Q: A lone tryptophan marks this site on a WYL domain-containing protein from a Gammaproteobacteria bacterium. The binder is a nanobody, numbered sequentially along its chain.

Target, possibly a single domain: MDKSQCKEHARYMVTLRDEKGRLRPENFYVYRCYDDFMVVRFLDQDAFVHKLKYDDVVKVVKVTDVPLEKRYLLPEALLAKDNWKDKEVLHIYATSPGLGK

Starting nanobody: QVQLVESGGGLAKPGGSLRLSCVATGTIPRRNIKGWYRQAPGKDRELVAEIDIAGKTNYADSVKGRFTISRDDAKNAVYLQMSDLKSEDTAVYYCNITDLGRYAGAIRYIKYWGQGTRVTVSS

The two are predicted to dock like this:
Amino acid sequence: MDKSQCKEHARYMVTLRDEKGRLRPENFYVYRCYDDFMVVRFLDQDAFVHKLKYDDVVKVVKVTDVPLEKRYLLPEALLAKDNWKDKEVLHIYATSPGLGK
Amino acid sequence: QVQLVESGGGLAKPGGSLRLSCVATGTIPRRNIKGWYRQAPGKDRELVAEIDIAGKTNYADSVKGRFTISRDDAKNAVYLQMSDLKSEDTAVYYCNITDLGRYAGAIRYIKYWGQGTRVTVSS
Repeated sequence: MDKSQCKEHARYMVTLRDEKGRLRPENFYVYRCYDDFMVVRFLDQDAFVHKLKYDDVVKVVKVTDVPLEKRYLLPEALLAKDNWKDKEVLHIYATSPGLGK
Repeated sequence: QVQLVESGGGLAKPGGSLRLSCVATGTIPRRNIKGWYRQAPGKDRELVAEIDIAGKTNYADSVKGRFTISRDDAKNAVYLQMSDLKSEDTAVYYCNITDLGRYAGAIRYIKYWGQGTRVTVSS
């Protein structure tokens, strides 16, 4: 996938390459189309937005425009490019003993 | 749990001014974005203005130069100064707090909304 195929406020059905190189079907909603990546919500998740590189989208199966009344409202400050430009690792809880502290 | 209470809505004439206030109570997150949204009858809710913890603001194009958002963290308050009011500003105005948690390649968010305050601009 490349930036020219990206539409803000559209739902995508795709084949995605994960971090381990495995191919899997995914569905996401696009908040922002930036040069190298999108800011998206995966449709099977609530309350999370993700940085998704165009290169990780192997195939676009379907694109559906989302009407205005069904769009998700998020602050511009959350979606702004500068919030997503740095390294992918912001905060990690995988091995953190943060439970009980 | 955050509770938001808006005030300051009412009737105004074109060219007039109103100041909306929103006071937050409960466990208020430290890293948050505060904002004002509005919904006119028969229309979708839209962003009016937002302000982050550093005081950086963003405005809808339709209100730039007329509306000013500000925050007072000591009072747990956010304000919207509305000037040069127009009939198209007629809406219910909602206060919002968006709490953020950052993760690898992702951001978790929680949104809290007030009940709204009505603003009517008519001749």

How do they meet?

A: The nanobody's CDR3 pairs with the target strand spanning Ala47 to Lys51 and reaches that tryptophan, Trp84. CDR1, CDR2 and the framework meet the target around Leu73 to Leu78. All structures and outcomes here are computed, with each sequence change judged from a modelled interface rather than by measurement.

Q: Each round is compared with the incumbent, the best design so far. What does G101L in CDR3 do?

A: It is predicted to boost binding and becomes the incumbent. The glycine has no steady contact, whereas leucine rests against the target's Tyr93. The added nonpolar contact plausibly outweighs the binder's Tyr109 leaving the target's Phe48.

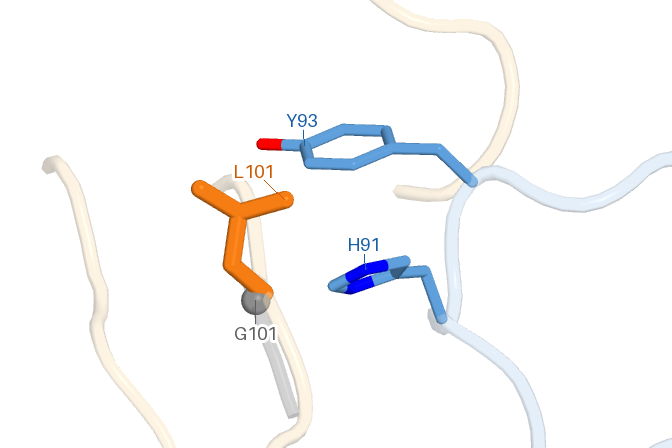
G101L near the target's His91 and Tyr93, with the old binder overlaid on the new pose (old side chain gray, new orange, target blue). Here and below, any dashes link polar atoms that lie close in one sampled model; the text goes by what most predictions agree on, which may be fewer bonds.

Q: And Y103G, further along CDR3?

A: Binding is far less likely, by the model. The tyrosine lies against the target's Phe48 and His91, and glycine keeps neither contact. Losing a ring that covers aromatic neighbors is the likely cost.

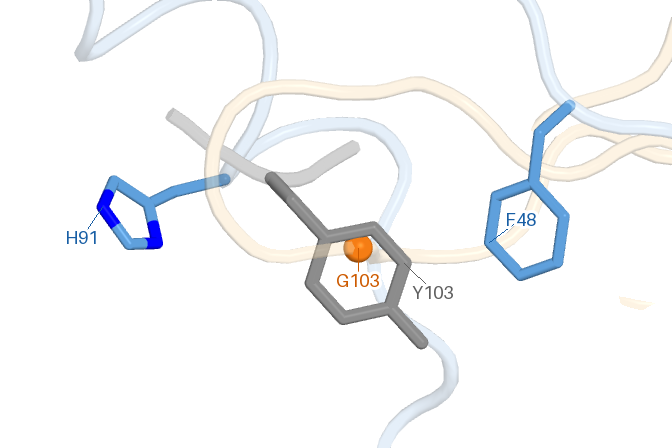
Y103G with the target's Phe48 and His91.

Q: What about D99E with A104P, both in CDR3?

A: The pair is predicted to boost binding, and both carry forward. Asp99 grazes the target's Tyr93, while glutamate finds no steady partner. Ala104 has no stable contact in the incumbent, but proline meets the target's Val89, and the pose shifts. Proline may stiffen the loop, though neither substitution can be credited alone.

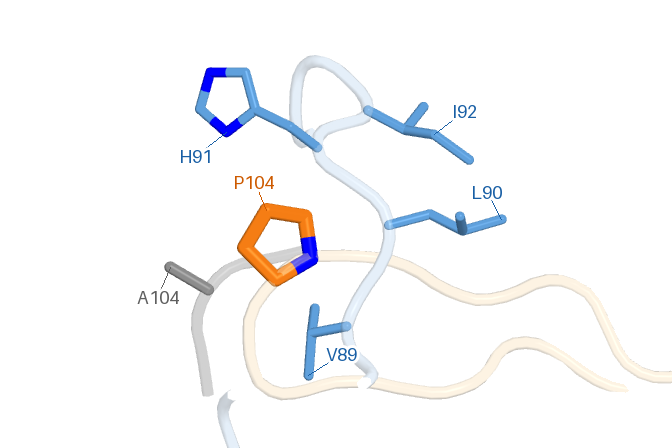
A104P with the target's Val89, Leu90, His91 and Ile92.

Q: How does D52T in CDR2 fare?

A: Predicted binding is essentially unchanged, so the incumbent stays. Aspartate and threonine both just brush the target's Ala77, suggesting the charge matters little. The binder's Pro104 loses its contact with the target's Val89 at no evident cost.

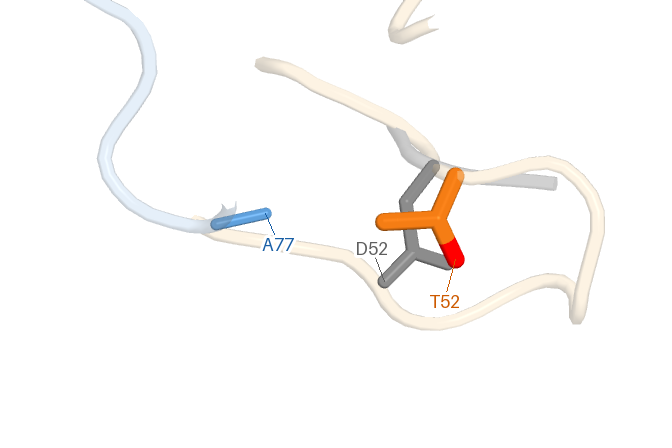
D52T beside the target's Ala77.

Q: What happens with I107K in CDR3?

A: It is predicted to diminish binding sharply. The isoleucine forms a backbone hydrogen bond with the target's Val49 and nestles against Leu78 and Trp84. With lysine, the model finds no reliable placement for the nanobody. This hydrophobic spot probably suits a polar side chain poorly.

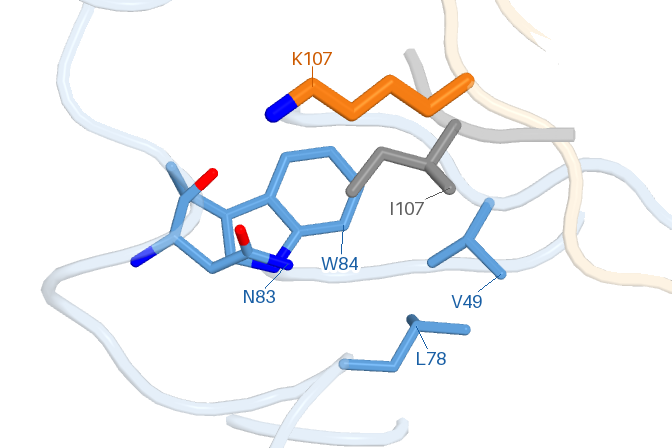
I107K overlaid on the earlier pose, with the target's Val49, Leu78, Asn83 and Trp84.

Q: And Y109T, in the same loop?

A: By the model, this variant is much less likely to bind. The tyrosine hydrogen-bonds to the target's Arg41 and lies against Ala47, Val49, Leu74 and Leu78. Threonine keeps the backbone pairing with Ala47 and adds a hydrogen bond to that backbone, but loses the rest. It seems too short to fill the space.

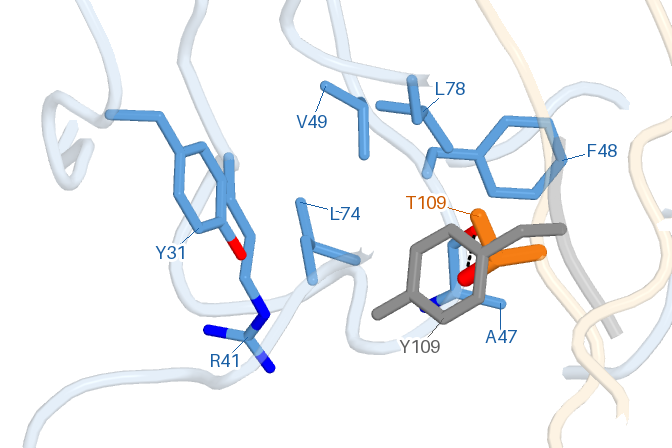
Y109T with the target's Tyr31, Arg41, Ala47, Phe48, Val49, Leu74 and Leu78.

Q: What about N58Y in CDR2 with K111F in CDR3?

A: Together they leave predicted binding about level, and neither is kept. Tyrosine touches the target's Glu76, as asparagine does. Phenylalanine trades the lysine's hydrogen bond to the target's Leu73 backbone for contact with Leu74 and Pro75. Gains and losses may cancel.

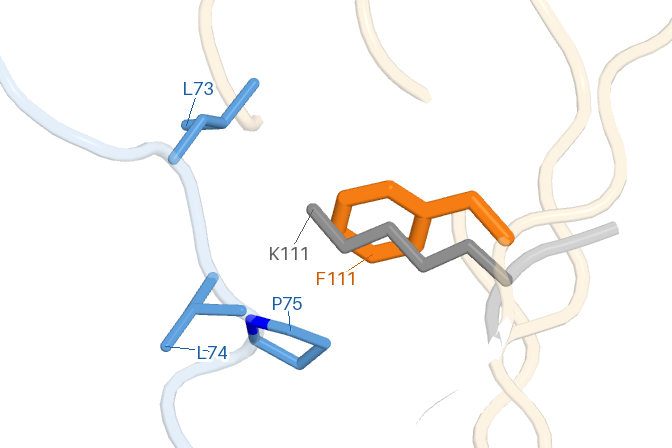
K111F with the target's Leu73, Leu74 and Pro75.

Q: How do N58G and I107T do together?

A: They are predicted to diminish binding greatly. No dependable pose emerges to replace one where Asn58 meets the target's Glu76 and Ile107 meets Leu78 and Trp84. Threonine is smaller and more polar than isoleucine, which fits the lysine result, but the glycine could share the blame.

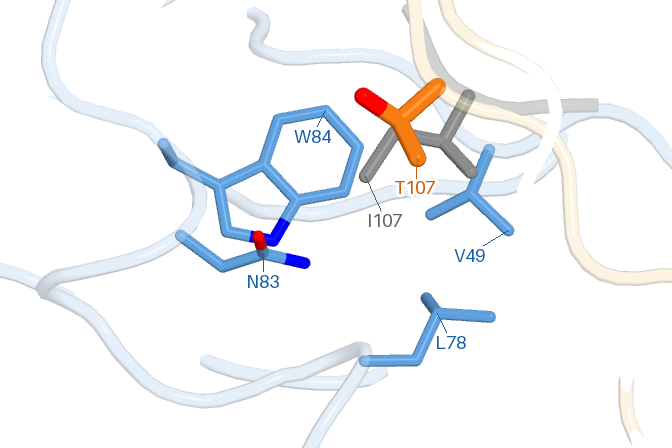
I107T overlaid on the earlier pose, with the target's Val49, Leu78, Asn83 and Trp84.

Q: What does E50F in CDR2 do?

A: Binding becomes far less likely in the model. The glutamate sits against the target's Pro75 and Glu76 and hydrogen-bonds to the backbone of Glu76 and Ala77. A carboxylate suits the free amide groups at a helix's start. Phenylalanine cannot satisfy them, which may explain why its pose is uncertain.

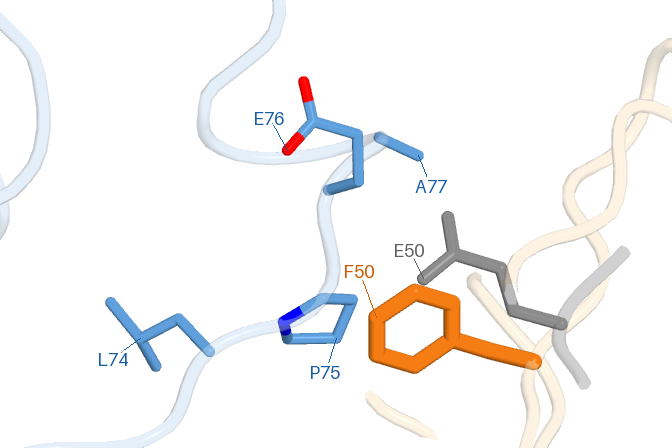
E50F with the target's Leu74, Pro75, Glu76 and Ala77.

Q: And R108F in CDR3?

A: It is predicted to diminish binding severely. The arginine lies against the target's Phe48, while the phenylalanine variant has no trustworthy pose. Arginine's positive charge can favor an aromatic face, but this contact alone hardly explains so large a drop.

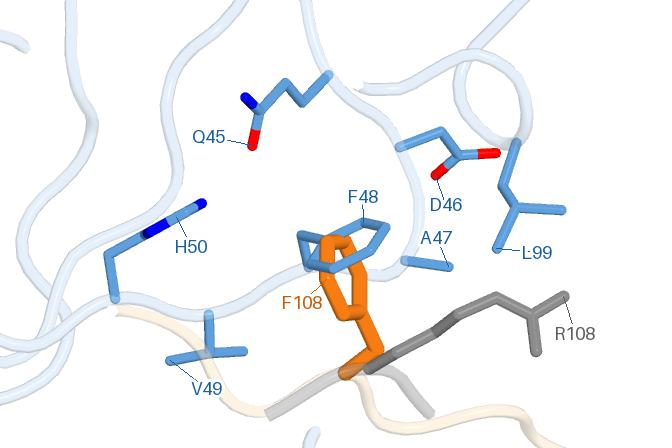
R108F overlaid on the earlier pose, with the target's Gln45 through His50 and Leu99.

Q: What about L100I with G105L, both in CDR3?

A: This variant is less likely to bind, by the model. Isoleucine keeps the leucine's contact with the target's Leu78. Leu105 retains the glycine's backbone bond to the target's Lys51 and adds contact with Leu90, while Pro104 leaves the target's Val89. These contacts do not clearly explain the decline or assign it to either substitution.

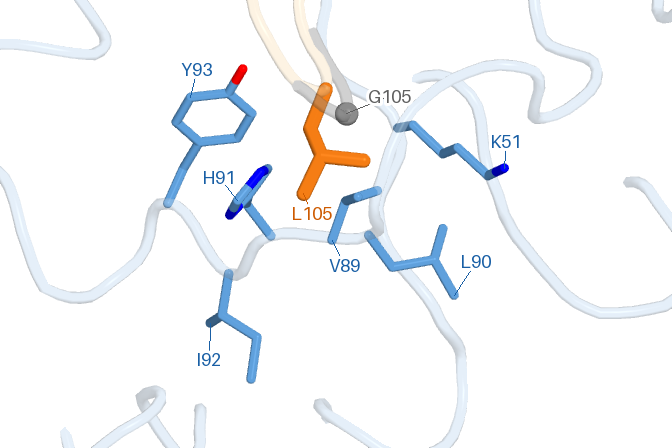
G105L with the target's Lys51 and Val89 through Tyr93.

Q: How does A106L in CDR3 fare?

A: The model predicts greatly diminished binding. Alanine touches the target's His50, and leucine reaches Phe42 as well. However, the pose shifts: the binder's Arg102 loses its bond to the target's Asn83 backbone, and Tyr103 leaves the target's Phe48. The extra bulk appears to displace the loop.

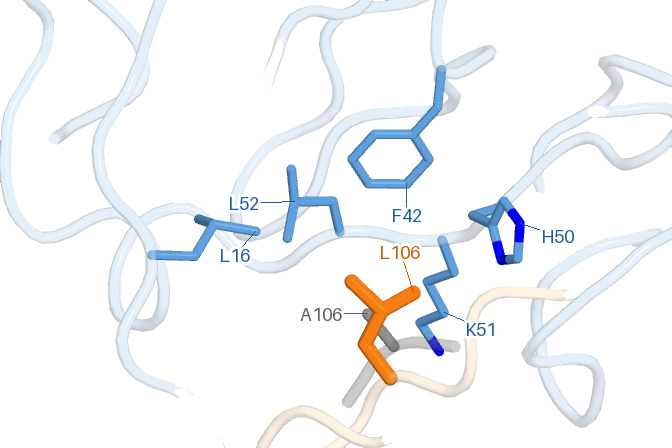
A106L with the old binder overlaid on the new pose, near the target's Leu16, Phe42, His50, Lys51 and Leu52.

Q: And G105V by itself?

A: It is predicted to diminish binding. The glycine's backbone bond to the target's Lys51 disappears, and valine only skims Val49, His50, Lys51 and Trp84. Since the leucine variant keeps that bond yet also declines, glycine's small size or flexibility may be what counts.

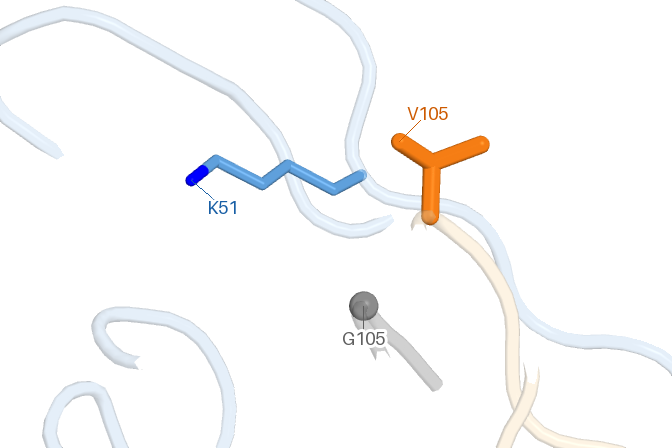
G105V beside the target's Lys51.

Q: What happens with D52W in CDR2?

A: The nanobody is much less likely to bind, by the model. Tryptophan presses on the target's Ala77, which aspartate only grazes, and the framework's Asp44 loses contact with the target's Glu69. With threonine tolerated here, bulk is the likelier problem.

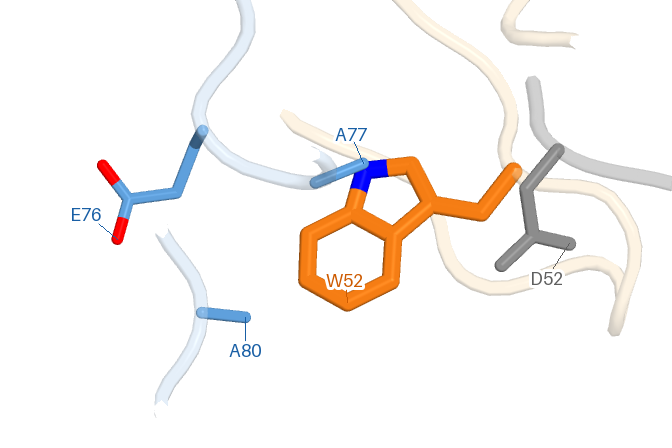
D52W with the target's Glu76, Ala77 and Ala80.

Q: What about L100A in CDR3?

A: Diminished binding is predicted. Alanine scarcely reaches the target's Leu78, which leucine covers. The binder's Tyr109 also slips from the target's Val49 and Leu78 toward Phe48, while Ile107 gains contact with Val49. Leucine probably helps hold this hydrophobic cluster together.

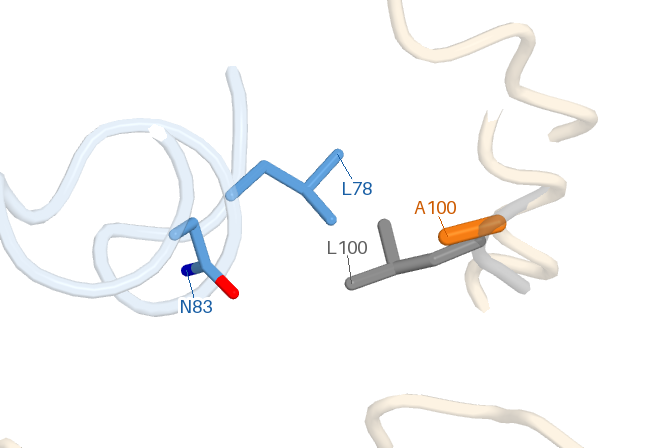
L100A with the target's Leu78 and Asn83.

Q: How does I33L in CDR1 do with N58S in CDR2?

A: Binding is far less likely for this pair, the model suggests. Leucine keeps the isoleucine's contacts with the target's Pro75 and Ala77 but misses Leu78. Serine loses the asparagine's hold on the target's Glu76, and the binder's Asp44 leaves the target's Glu69. Either substitution could be loosening the fit along the helix.

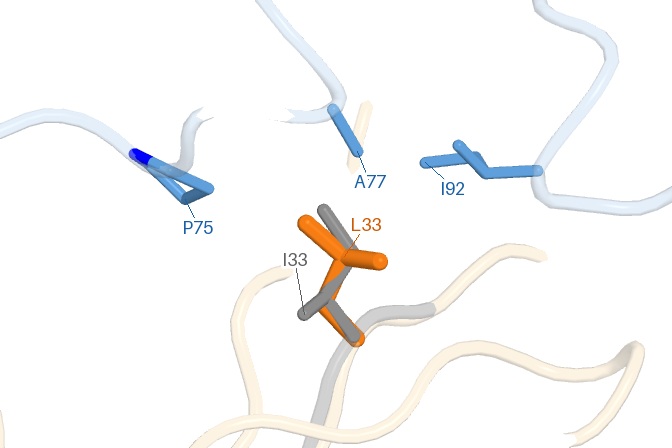
I33L with the old binder overlaid on the new pose, near the target's Pro75, Ala77 and Ile92.

Q: And K111R in CDR3?

A: It is predicted to boost binding and becomes the incumbent. Arginine preserves the lysine's hydrogen bond to the target's Leu73 backbone and adds contact with Leu74, apparently combining what lysine and phenylalanine offer separately. Pro104 parts from the target's Val89 here too, as in several poorer variants, so that contact seems dispensable.

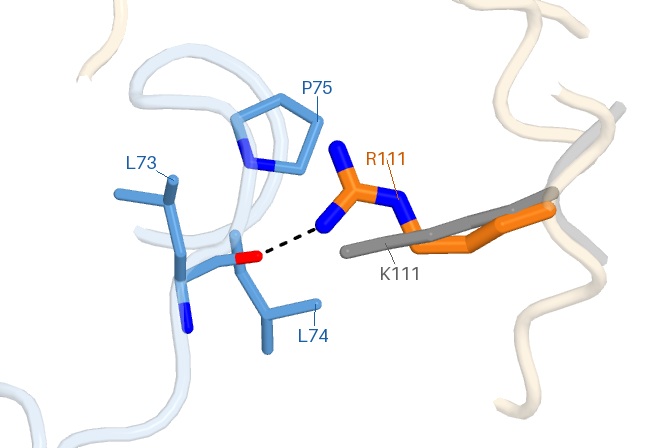
K111R with the target's Leu73, Leu74 and Pro75.

Q: Which design is best overall?

A: The one carrying D99E, G101L, A104P and K111R. It is far more likely to bind than the start, by the model, and its interface is confidently predicted.

Final nanobody: QVQLVESGGGLAKPGGSLRLSCVATGTIPRRNIKGWYRQAPGKDRELVAEIDIAGKTNYADSVKGRFTISRDDAKNAVYLQMSDLKSEDTAVYYCNITELLRYPGAIRYIRYWGQGTRVTVSS

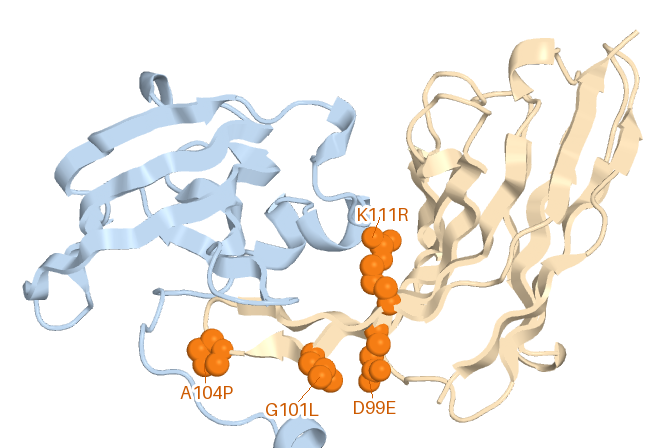
The final complex, with the target pale blue, the binder pale orange and side chains that differ from the start as orange spheres.

Q: What does this target want from a binder?

A: The predictions favor a CDR3 whose Gly105, Ile107 and Tyr109 pair backbone to backbone with the target's Lys51, Val49 and Ala47. They favor hydrophobic Leu100 and Ile107 facing the target's Leu78 and Trp84, and a tyrosine at 109 that reaches both nonpolar surface and the target's Arg41. The target's Phe48 is best served by the binder's Tyr103 and Arg108.

Polar anchors are favored too: the binder's Glu50 at the backbone of the target's Glu76 and Ala77, and Arg111 at that of Leu73. Leucine at binder position 101 helps in the model, although its Tyr93 contact does not persist in the final complex.

The predictions disfavor bulk at binder positions 52, 105 and 106, polar side chains at 107, trimming at 100, 103 or 109, and phenylalanine at 50 or 108. An extra contact appears worthwhile only when the existing fit survives it.